Researcher: The surface this nanobody covers on the acyl-CoA thioesterase from Halobacteriovorax runs across a helical face to an exposed strand edge.

The target sequence is: MTSQRAHTIEDFNIEEGIYEFQVQETHLDTFGHMNNATYLTIFEQARWDMITKNGWGMDRIMREKRGPVVLDINITFKSELRLRQNVKIRSKATSFVNSKVLTFEQEMFDDTGKVYTKFKMTAGLFDLKERKLMGHDPDWLKAVGLSLKA

The starting binder is: QVQLVETGGGLVQPGGSLRLSCTASGFLVGEGFMNWVRQAPGKGLEWLSGIFGFSGRTYYADSVKGRFTISRDNAKNTLYLQMNSLQPDDTAVYFCAKAIPFLSKGSPGDLFFDYWGQGTQVTVSS

Folding the sequences together gives this model.
Amino acid sequence: MTSQRAHTIEDFNIEEGIYEFQVQETHLDTFGHMNNATYLTIFEQARWDMITKNGWGMDRIMREKRGPVVLDINITFKSELRLRQNVKIRSKATSFVNSKVLTFEQEMFDDTGKVYTKFKMTAGLFDLKERKLMGHDPDWLKAVGLSLKA
Amino acid sequence: QVQLVETGGGLVQPGGSLRLSCTASGFLVGEGFMNWVRQAPGKGLEWLSGIFGFSGRTYYADSVKGRFTISRDNAKNTLYLQMNSLQPDDTAVYFCAKAIPFLSKGSPGDLFFDYWGQGTQVTVSS
């Protein structure tokens, strides 16, 4: 019997998540600038919104004791955000690093298509009971926008 | 200093309603991932509802959908849970909690919530 090959990202349909926010006073320091920690917080909120909508929300995390973990982050700041600006975040999985870890990319952009901030990370599904990464779970992959092609 | 304080629990008859409040200090509820969780006697924690960050999108467990409504008042920095059509099996301690959506590698935490309130008792009994 031949071994079944591991899936690659090309075996999946990739769906983007969209998250919207408006820049508010609480996002900005006294000089009108958004600090780096706030950018990270908002990107995290976008990821949380996506996985919750896609079936891996808090109910499942608490029941199964399995949830997302971040391993590496890279962030690039391209243009300054302004008070009251309406911003969108698009989020998608982009590749598999190995059998347990995937890459995930996010961008802050506006309705004209201008990109303000780019975010990349590697992430996986973490087993809280065993304290280690798990292999790619089909429902977890669906949560990050990946569905096997027919 | 982060603090969450629940109020509004009490004794109610079956079919009745209660509104729980959770006032936060040390962070803004309008920017957090805020949730209601309950623990019935002798049972584990049960997630009920969440309201997310800047979008304000809400989510509900199937067990409470249609009966419970999560909301917030950002000016008062307060989270609410309106509970209608209460039944005896809704008897529990109700907590508000701020979620930790993605753990960082090297984080010591065992929980997906970084801050919890003390809880408020809801008892549904005739």

How do they meet?

Modeller: Every structure and binding effect here is predicted by computation rather than measured. Numbering is sequential along each chain, not an antibody scheme. The binder's CDR2 lies over target Q45, W48 and D49. CDR3 pairs its backbone with target P68 and V70 and fills the hydrophobic surface nearby, while framework residues cover target M58 and M62. Each design is made from, and compared with, the best so far, called the reference.

Researcher: What does L28->P + F33->W do?

Modeller: It scores level with the start, which remains the reference. Binder position 28 has no stable contact either way. The larger ring at 33 keeps target W48 but gives up Q45, and CDR2 trades some contacts for others, with no evident net benefit.

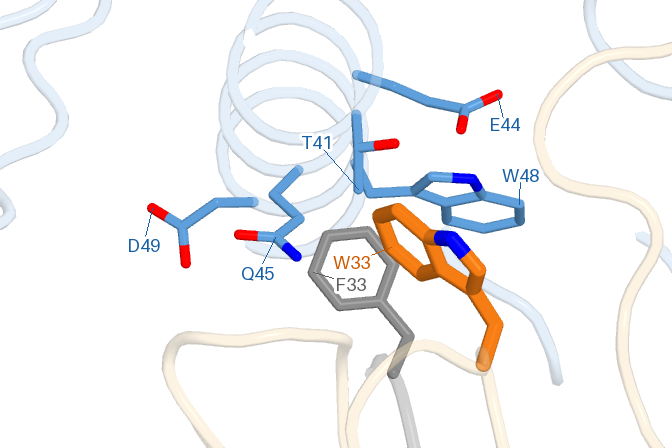
Binder F33->W near target Q45 and W48, with the old side chain gray, the new one orange and target residues blue. Throughout, dashed lines are the polar contacts of just the one model drawn; the text follows the consensus of the predictions, so the two can differ.

Researcher: And E31->V + Y59->K?

Modeller: That is a poorer predicted binder and is dropped. In the reference, binder E31 hydrogen-bonds through its backbone to target Q45, while binder Y59 bonds to target D49 and rests against T52 and K53. The variant cannot be placed reliably. Putting lysine beside the target's positive K53 may hurt, but neither substitution is isolated.

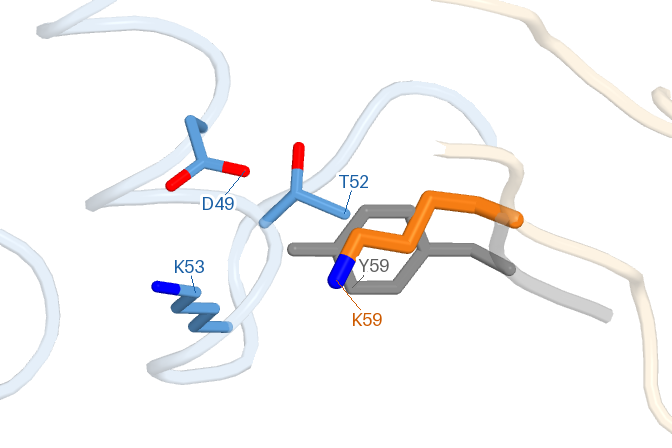
Binder Y59->K with target D49, T52 and K53.

Researcher: How about E31->N + F102->W?

Modeller: It is superior by the score and becomes the reference. Binder W102 keeps the phenylalanine's contacts with target R47, I51, P68, V70 and M121, reaches A123 and W140, and adds a backbone hydrogen bond to E44. Binder N31 loses the bond to target Q45, only grazing it and T41. Fuller occupation of a largely hydrophobic pocket is a plausible reason, though the gain belongs to the pair.

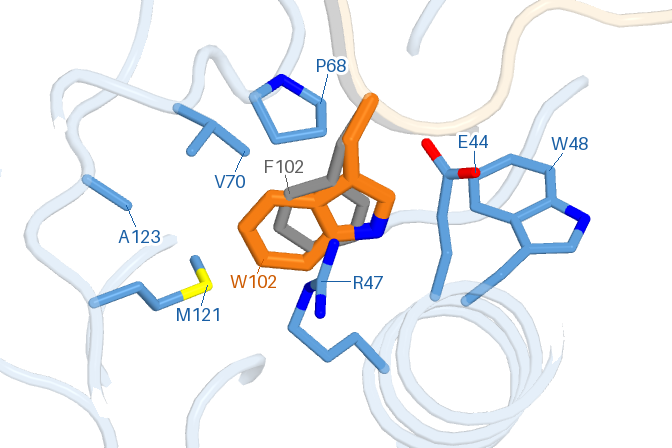
Binder F102->W among target E44, R47, P68, V70, M121 and A123.

Researcher: What happens with F52->K + P101->W?

Modeller: It scores far below the reference. Binder F52 normally lies against target W48, and binder P101 against target E44, but the variant has no dependable pose. A charge beside an aromatic surface, or a bulky ring replacing a compact proline, could each disturb the fit.

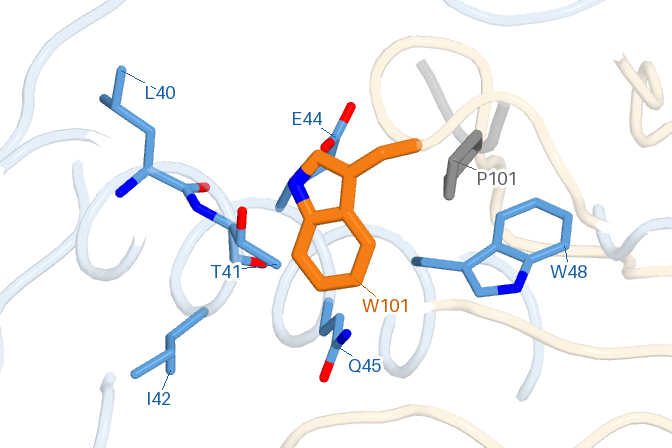
Binder P101->W, overlaid on the earlier design's pose, near target T41, E44, Q45 and W48.

Researcher: And F54->V alone?

Modeller: The predicted effect is neutral, so F54 stays. Its ring touches target H27, T41, I42 and Q45, and its backbone bonds to Q45. Valine touches just target F21 and H27. A smaller hydrophobic group seems sufficient, though the contacts don't explain why the losses cost so little.

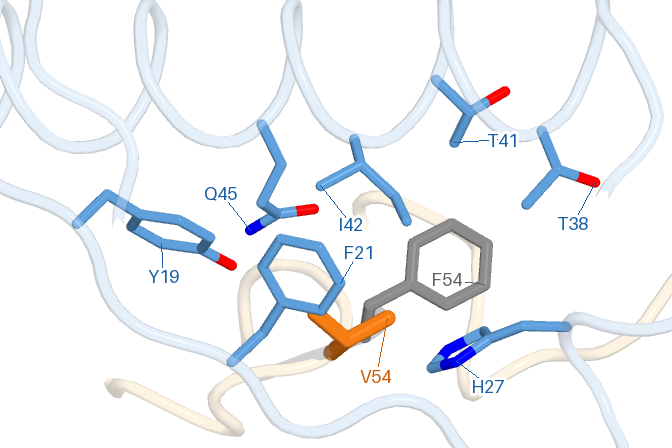
Binder F54->V with target F21, H27, T41, I42 and Q45.

Researcher: What about G109->S + L111->F?

Modeller: This design is more likely to bind, by the model, and both substitutions carry forward. Binder G109 only brushes target R131, whereas S109 makes a backbone hydrogen bond to it. Position 111 has no lasting contact before or after, and binder L103 loses its backbone bond to target P68. Serine is less flexible than glycine and may steady the loop, but F111 could contribute indirectly.

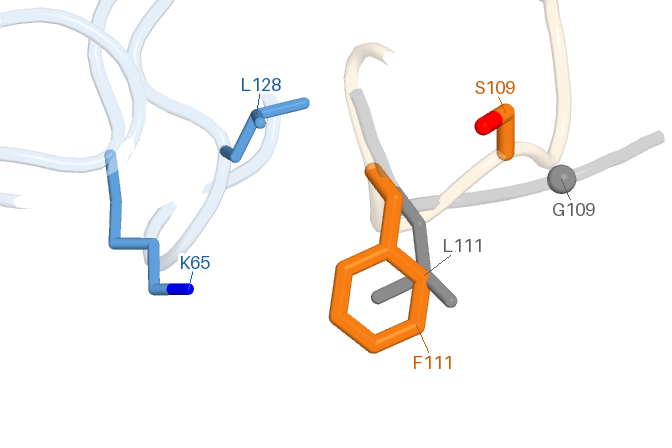
Binder G109->S + L111->F with target K65 and L128.

Researcher: How does F33->L + S107->T fare?

Modeller: It is inferior by the score, and neither substitution is kept. Binder L33 retains target W48 and adds Q45, binder T107 preserves the backbone bond to target R131, and binder F52 gains target T52. These contacts don't explain the decline.

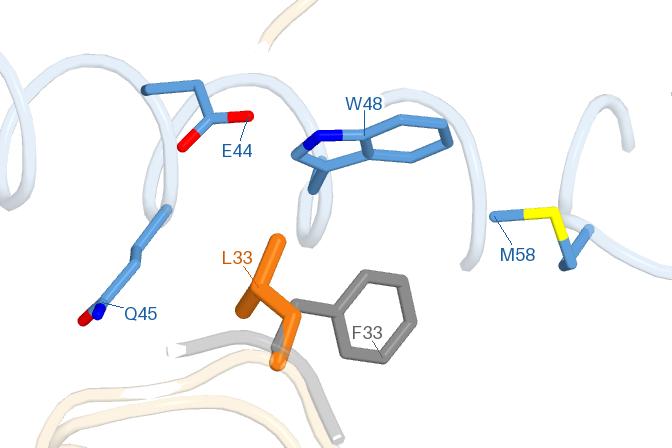
Binder F33->L near target E44, Q45, W48 and M58.

Researcher: And S55->M?

Modeller: The predicted effect is negative, so serine stays. Binder S55 sits against target Y19 and hydrogen-bonds to it through both backbone and side chain. Methionine exchanges all that for contact with target F21, while binder N31 and F54 lose their backbone bonds to target Q45. A small hydroxyl group appears to suit this spot better than a long nonpolar chain.

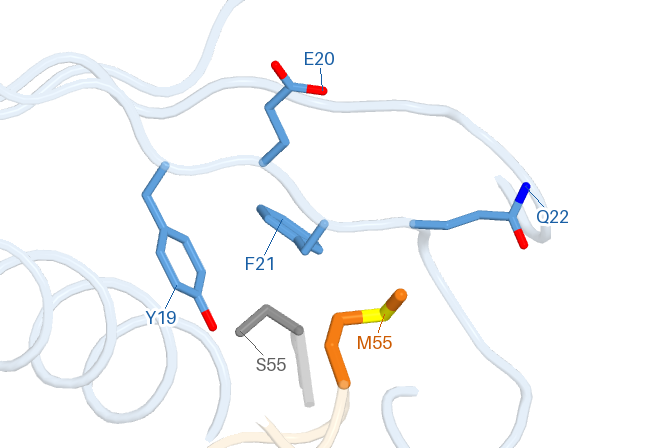
Binder S55->M beside target Y19, E20, F21 and Q22.

Researcher: What does I100->N + F112->L give?

Modeller: A poorer predicted binder, which is set aside. Binder I100 lightly touches target E44 and W48, while asparagine finds no steady partner. Binder L112 keeps target M58, I61 and L128 and adds M62, but loses R66, G67 and P68. Leucine may lack the ring's reach toward the strand, although the change at 100 could also matter.

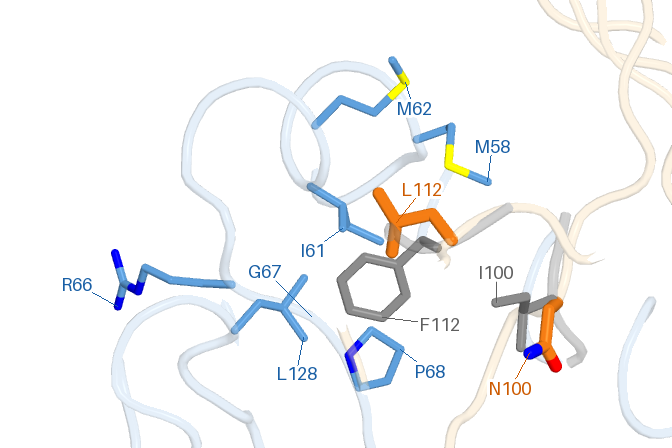
Binder F112->L + I100->N with target M58, I61, M62, G67, P68 and L128.

Researcher: How about R57->E + S107->A?

Modeller: That scores below the reference. Binder R57 forms a salt bridge with target D49, despite lying near the positive K53; glutamate instead puts two acids together. Binder A107 loses the backbone bond to target R131, and binder D110 loses its salt bridge to that arginine. Either disruption could account for the result.

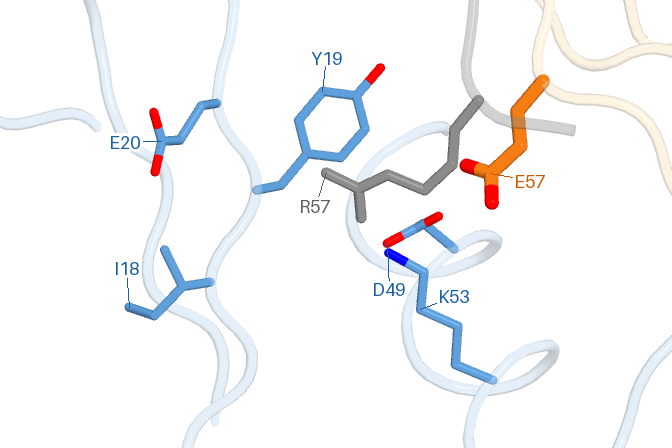
Binder R57->E near target Y19, D49 and K53.

Researcher: And S104->E + F113->Y?

Modeller: By the model, it is much less likely to bind, so it is discarded. Binder position 104 still skims target V69 and V70, and 113 still lies on target M58 and M62. Contacts elsewhere shift both ways, with binder W102 losing target W48, for example. Added charge and a hydroxyl may be costly beside nonpolar surfaces, but the contacts don't explain so large a drop.

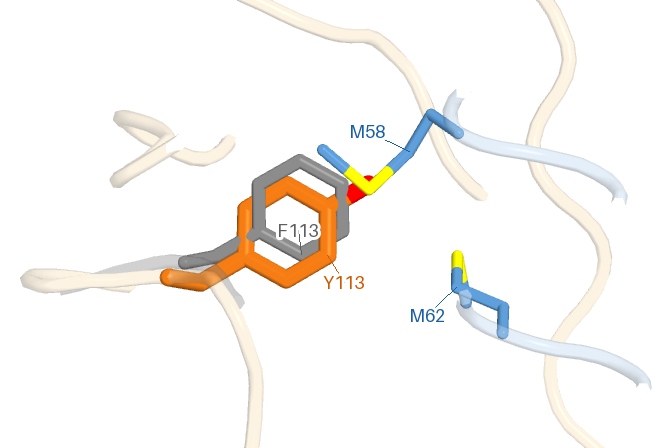
Binder F113->Y with target M58 and M62.

Researcher: What happens with F52->M?

Modeller: It is a better predicted binder and the new reference. Binder F52 touches target W48 and D49; methionine holds both and extends to Y19 and Q45, although binder Y59 loses target K53. This gain can be assigned to one substitution. A flexible hydrophobic chain probably follows the uneven surface more closely than a rigid ring.

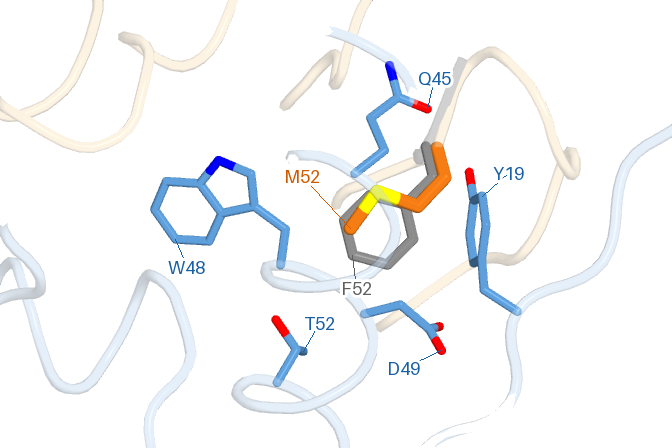
Binder F52->M among target Y19, Q45, W48, D49 and T52.

Researcher: And G30->S?

Modeller: It scores about the same, leaving the reference unchanged. Binder G30 has no persistent contact, and serine just grazes target T26. Meanwhile binder V37 loses target M62, and binder F112 loses target M58. So light a new contact seems to offer little.

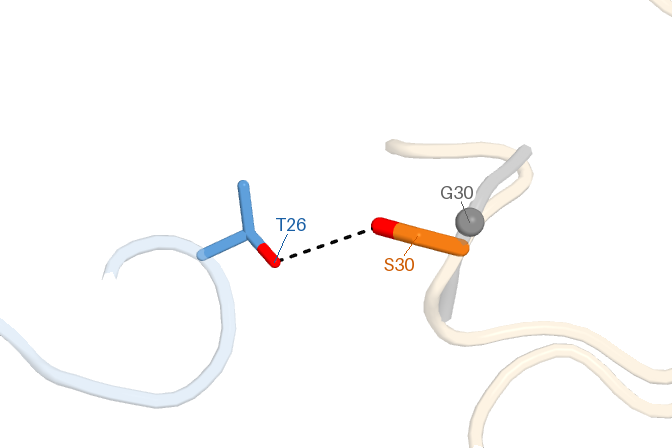
Binder G30->S beside target T26.

Researcher: What does L103->P + F112->Y do?

Modeller: The predicted effect is positive, and the pair joins the reference. Binder P103 preserves the backbone bond to target V70. Binder Y112 keeps target M58, I61 and L128, adds W48, G67 and P68, and hydrogen-bonds to the backbone of P68. Tyrosine thus offers aromatic packing with a partner for its hydroxyl, and proline may stiffen the loop. Their shares of the gain are unresolved.

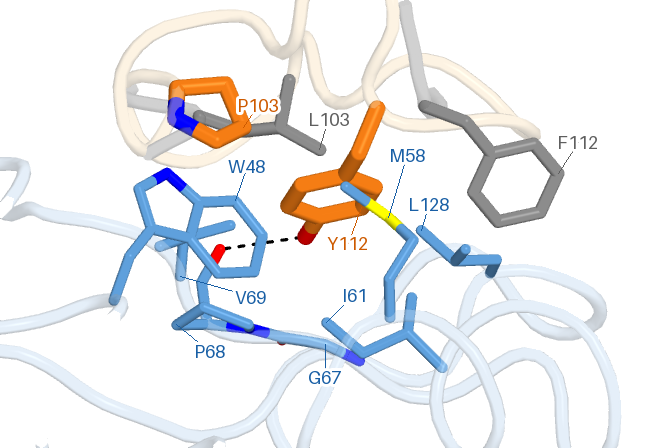
Binder F112->Y + L103->P with target W48, M58, I61, G67, P68 and L128.

Researcher: How about S104->T + P108->L?

Modeller: It is comparable by the score and is not adopted. Binder T104, like serine, hardly meets target V69 and V70. Binder P108 rests on target V69, F126 and L128, with a backbone bond to R131, while leucine retains only F126. The contacts leave that tolerance unexplained.

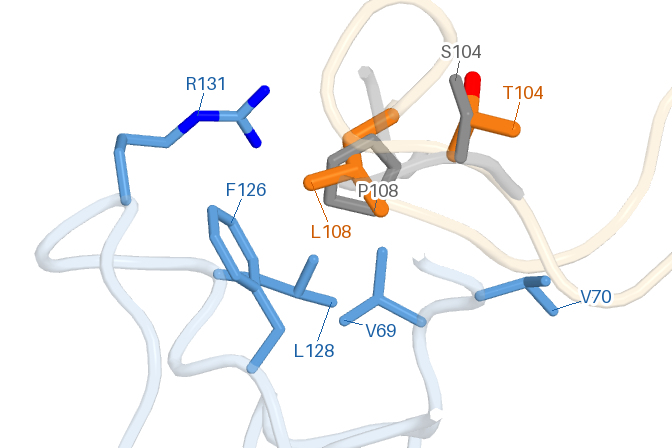
Binder P108->L + S104->T near target V69, V70, F126, L128 and R131.

Researcher: And W102->Y + S104->F?

Modeller: This design is inferior by the score, so the reference stands. Binder W102 has a backbone bond to target E44 and nestles among E44, R47, W48, I51, P68, V70 and M121. Tyrosine merely brushes target P68 and V70. Binder position 104 stays marginal, now near target V69 and R131. Lost pocket packing is the likelier cause, though it is not isolated.

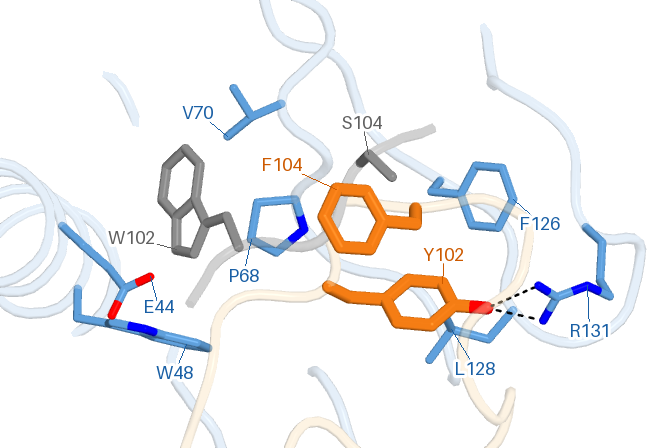
Binder W102->Y + S104->F with target E44, W48, P68, V70 and R131.

Researcher: What about G53->R + Y112->D?

Modeller: It is a far poorer predicted binder and is dropped. Binder R53 keeps the backbone bond to target Q45, adding contact with T41 and a salt bridge to E44. Binder D112 touches target M62 and forms a salt bridge with K65, but forfeits the tyrosine's packing and its bond to target P68. Binder M52 also loses target Y19, among other shifts. The new charge pairs apparently cannot make up for what is lost.

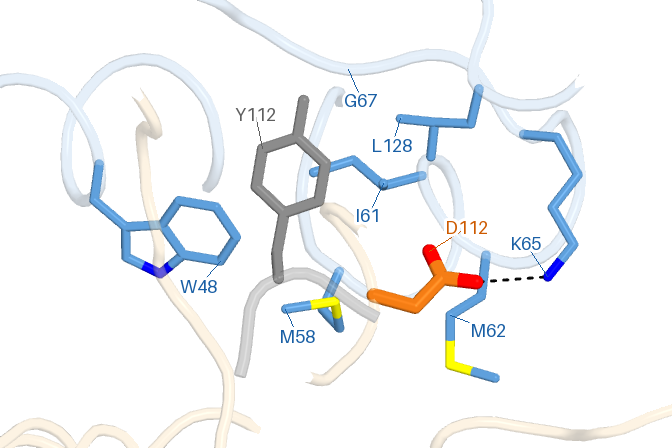
Binder Y112->D among target W48, M58, I61, M62, K65 and L128.

Researcher: Which design is best overall?

Modeller: The one carrying E31->N + F52->M + F102->W + L103->P + G109->S + L111->F + F112->Y. It scores far above the start, and its interface is predicted with confidence.

Its sequence is: QVQLVETGGGLVQPGGSLRLSCTASGFLVGNGFMNWVRQAPGKGLEWLSGIMGFSGRTYYADSVKGRFTISRDNAKNTLYLQMNSLQPDDTAVYFCAKAIPWPSKGSPSDFYFDYWGQGTQVTVSS

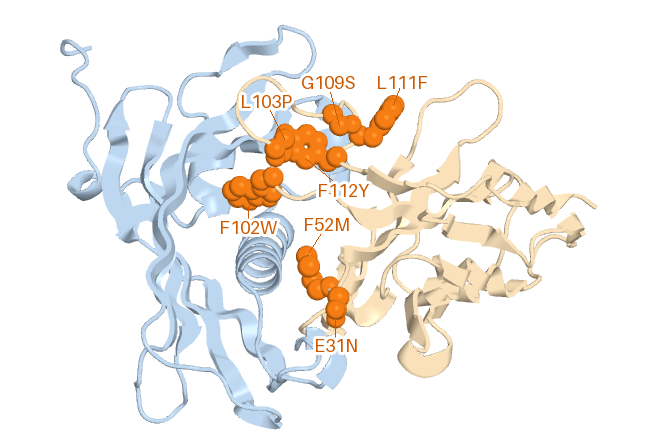
The whole final complex, with the target pale blue, the binder pale orange and side chains that differ from the start as orange spheres.

Researcher: What does this target want from a binder?

Modeller: The predictions favor aromatic anchors in CDR3: tryptophan at 102 in the pocket lined by target I51, P68, V70 and M121, tyrosine at 112 between target M58 and P68, and phenylalanine at 113 on target M58 and M62. These preferences all come from paired substitutions. Around the anchors, binder P103 and K105 pair their backbones with target V70, and the loop's backbone reaches target R131.

In CDR2, single substitutions support a flexible hydrophobic residue at 52 and a small hydrogen-bonding one at 55, facing target Y19, while 54 accepts phenylalanine or valine. Binder R57 and Y59 give target D49 a positive charge and a hydrogen-bond partner.

The predictions disfavor methionine at binder position 55, and designs that shrink the anchors at 102 or 112, place an acid beside target D49, or put lysine at 52 or 59. They also argue against pairing an acid at 104 with tyrosine at 113. What they favor is close hydrophobic packing in which each polar group has a suitable partner.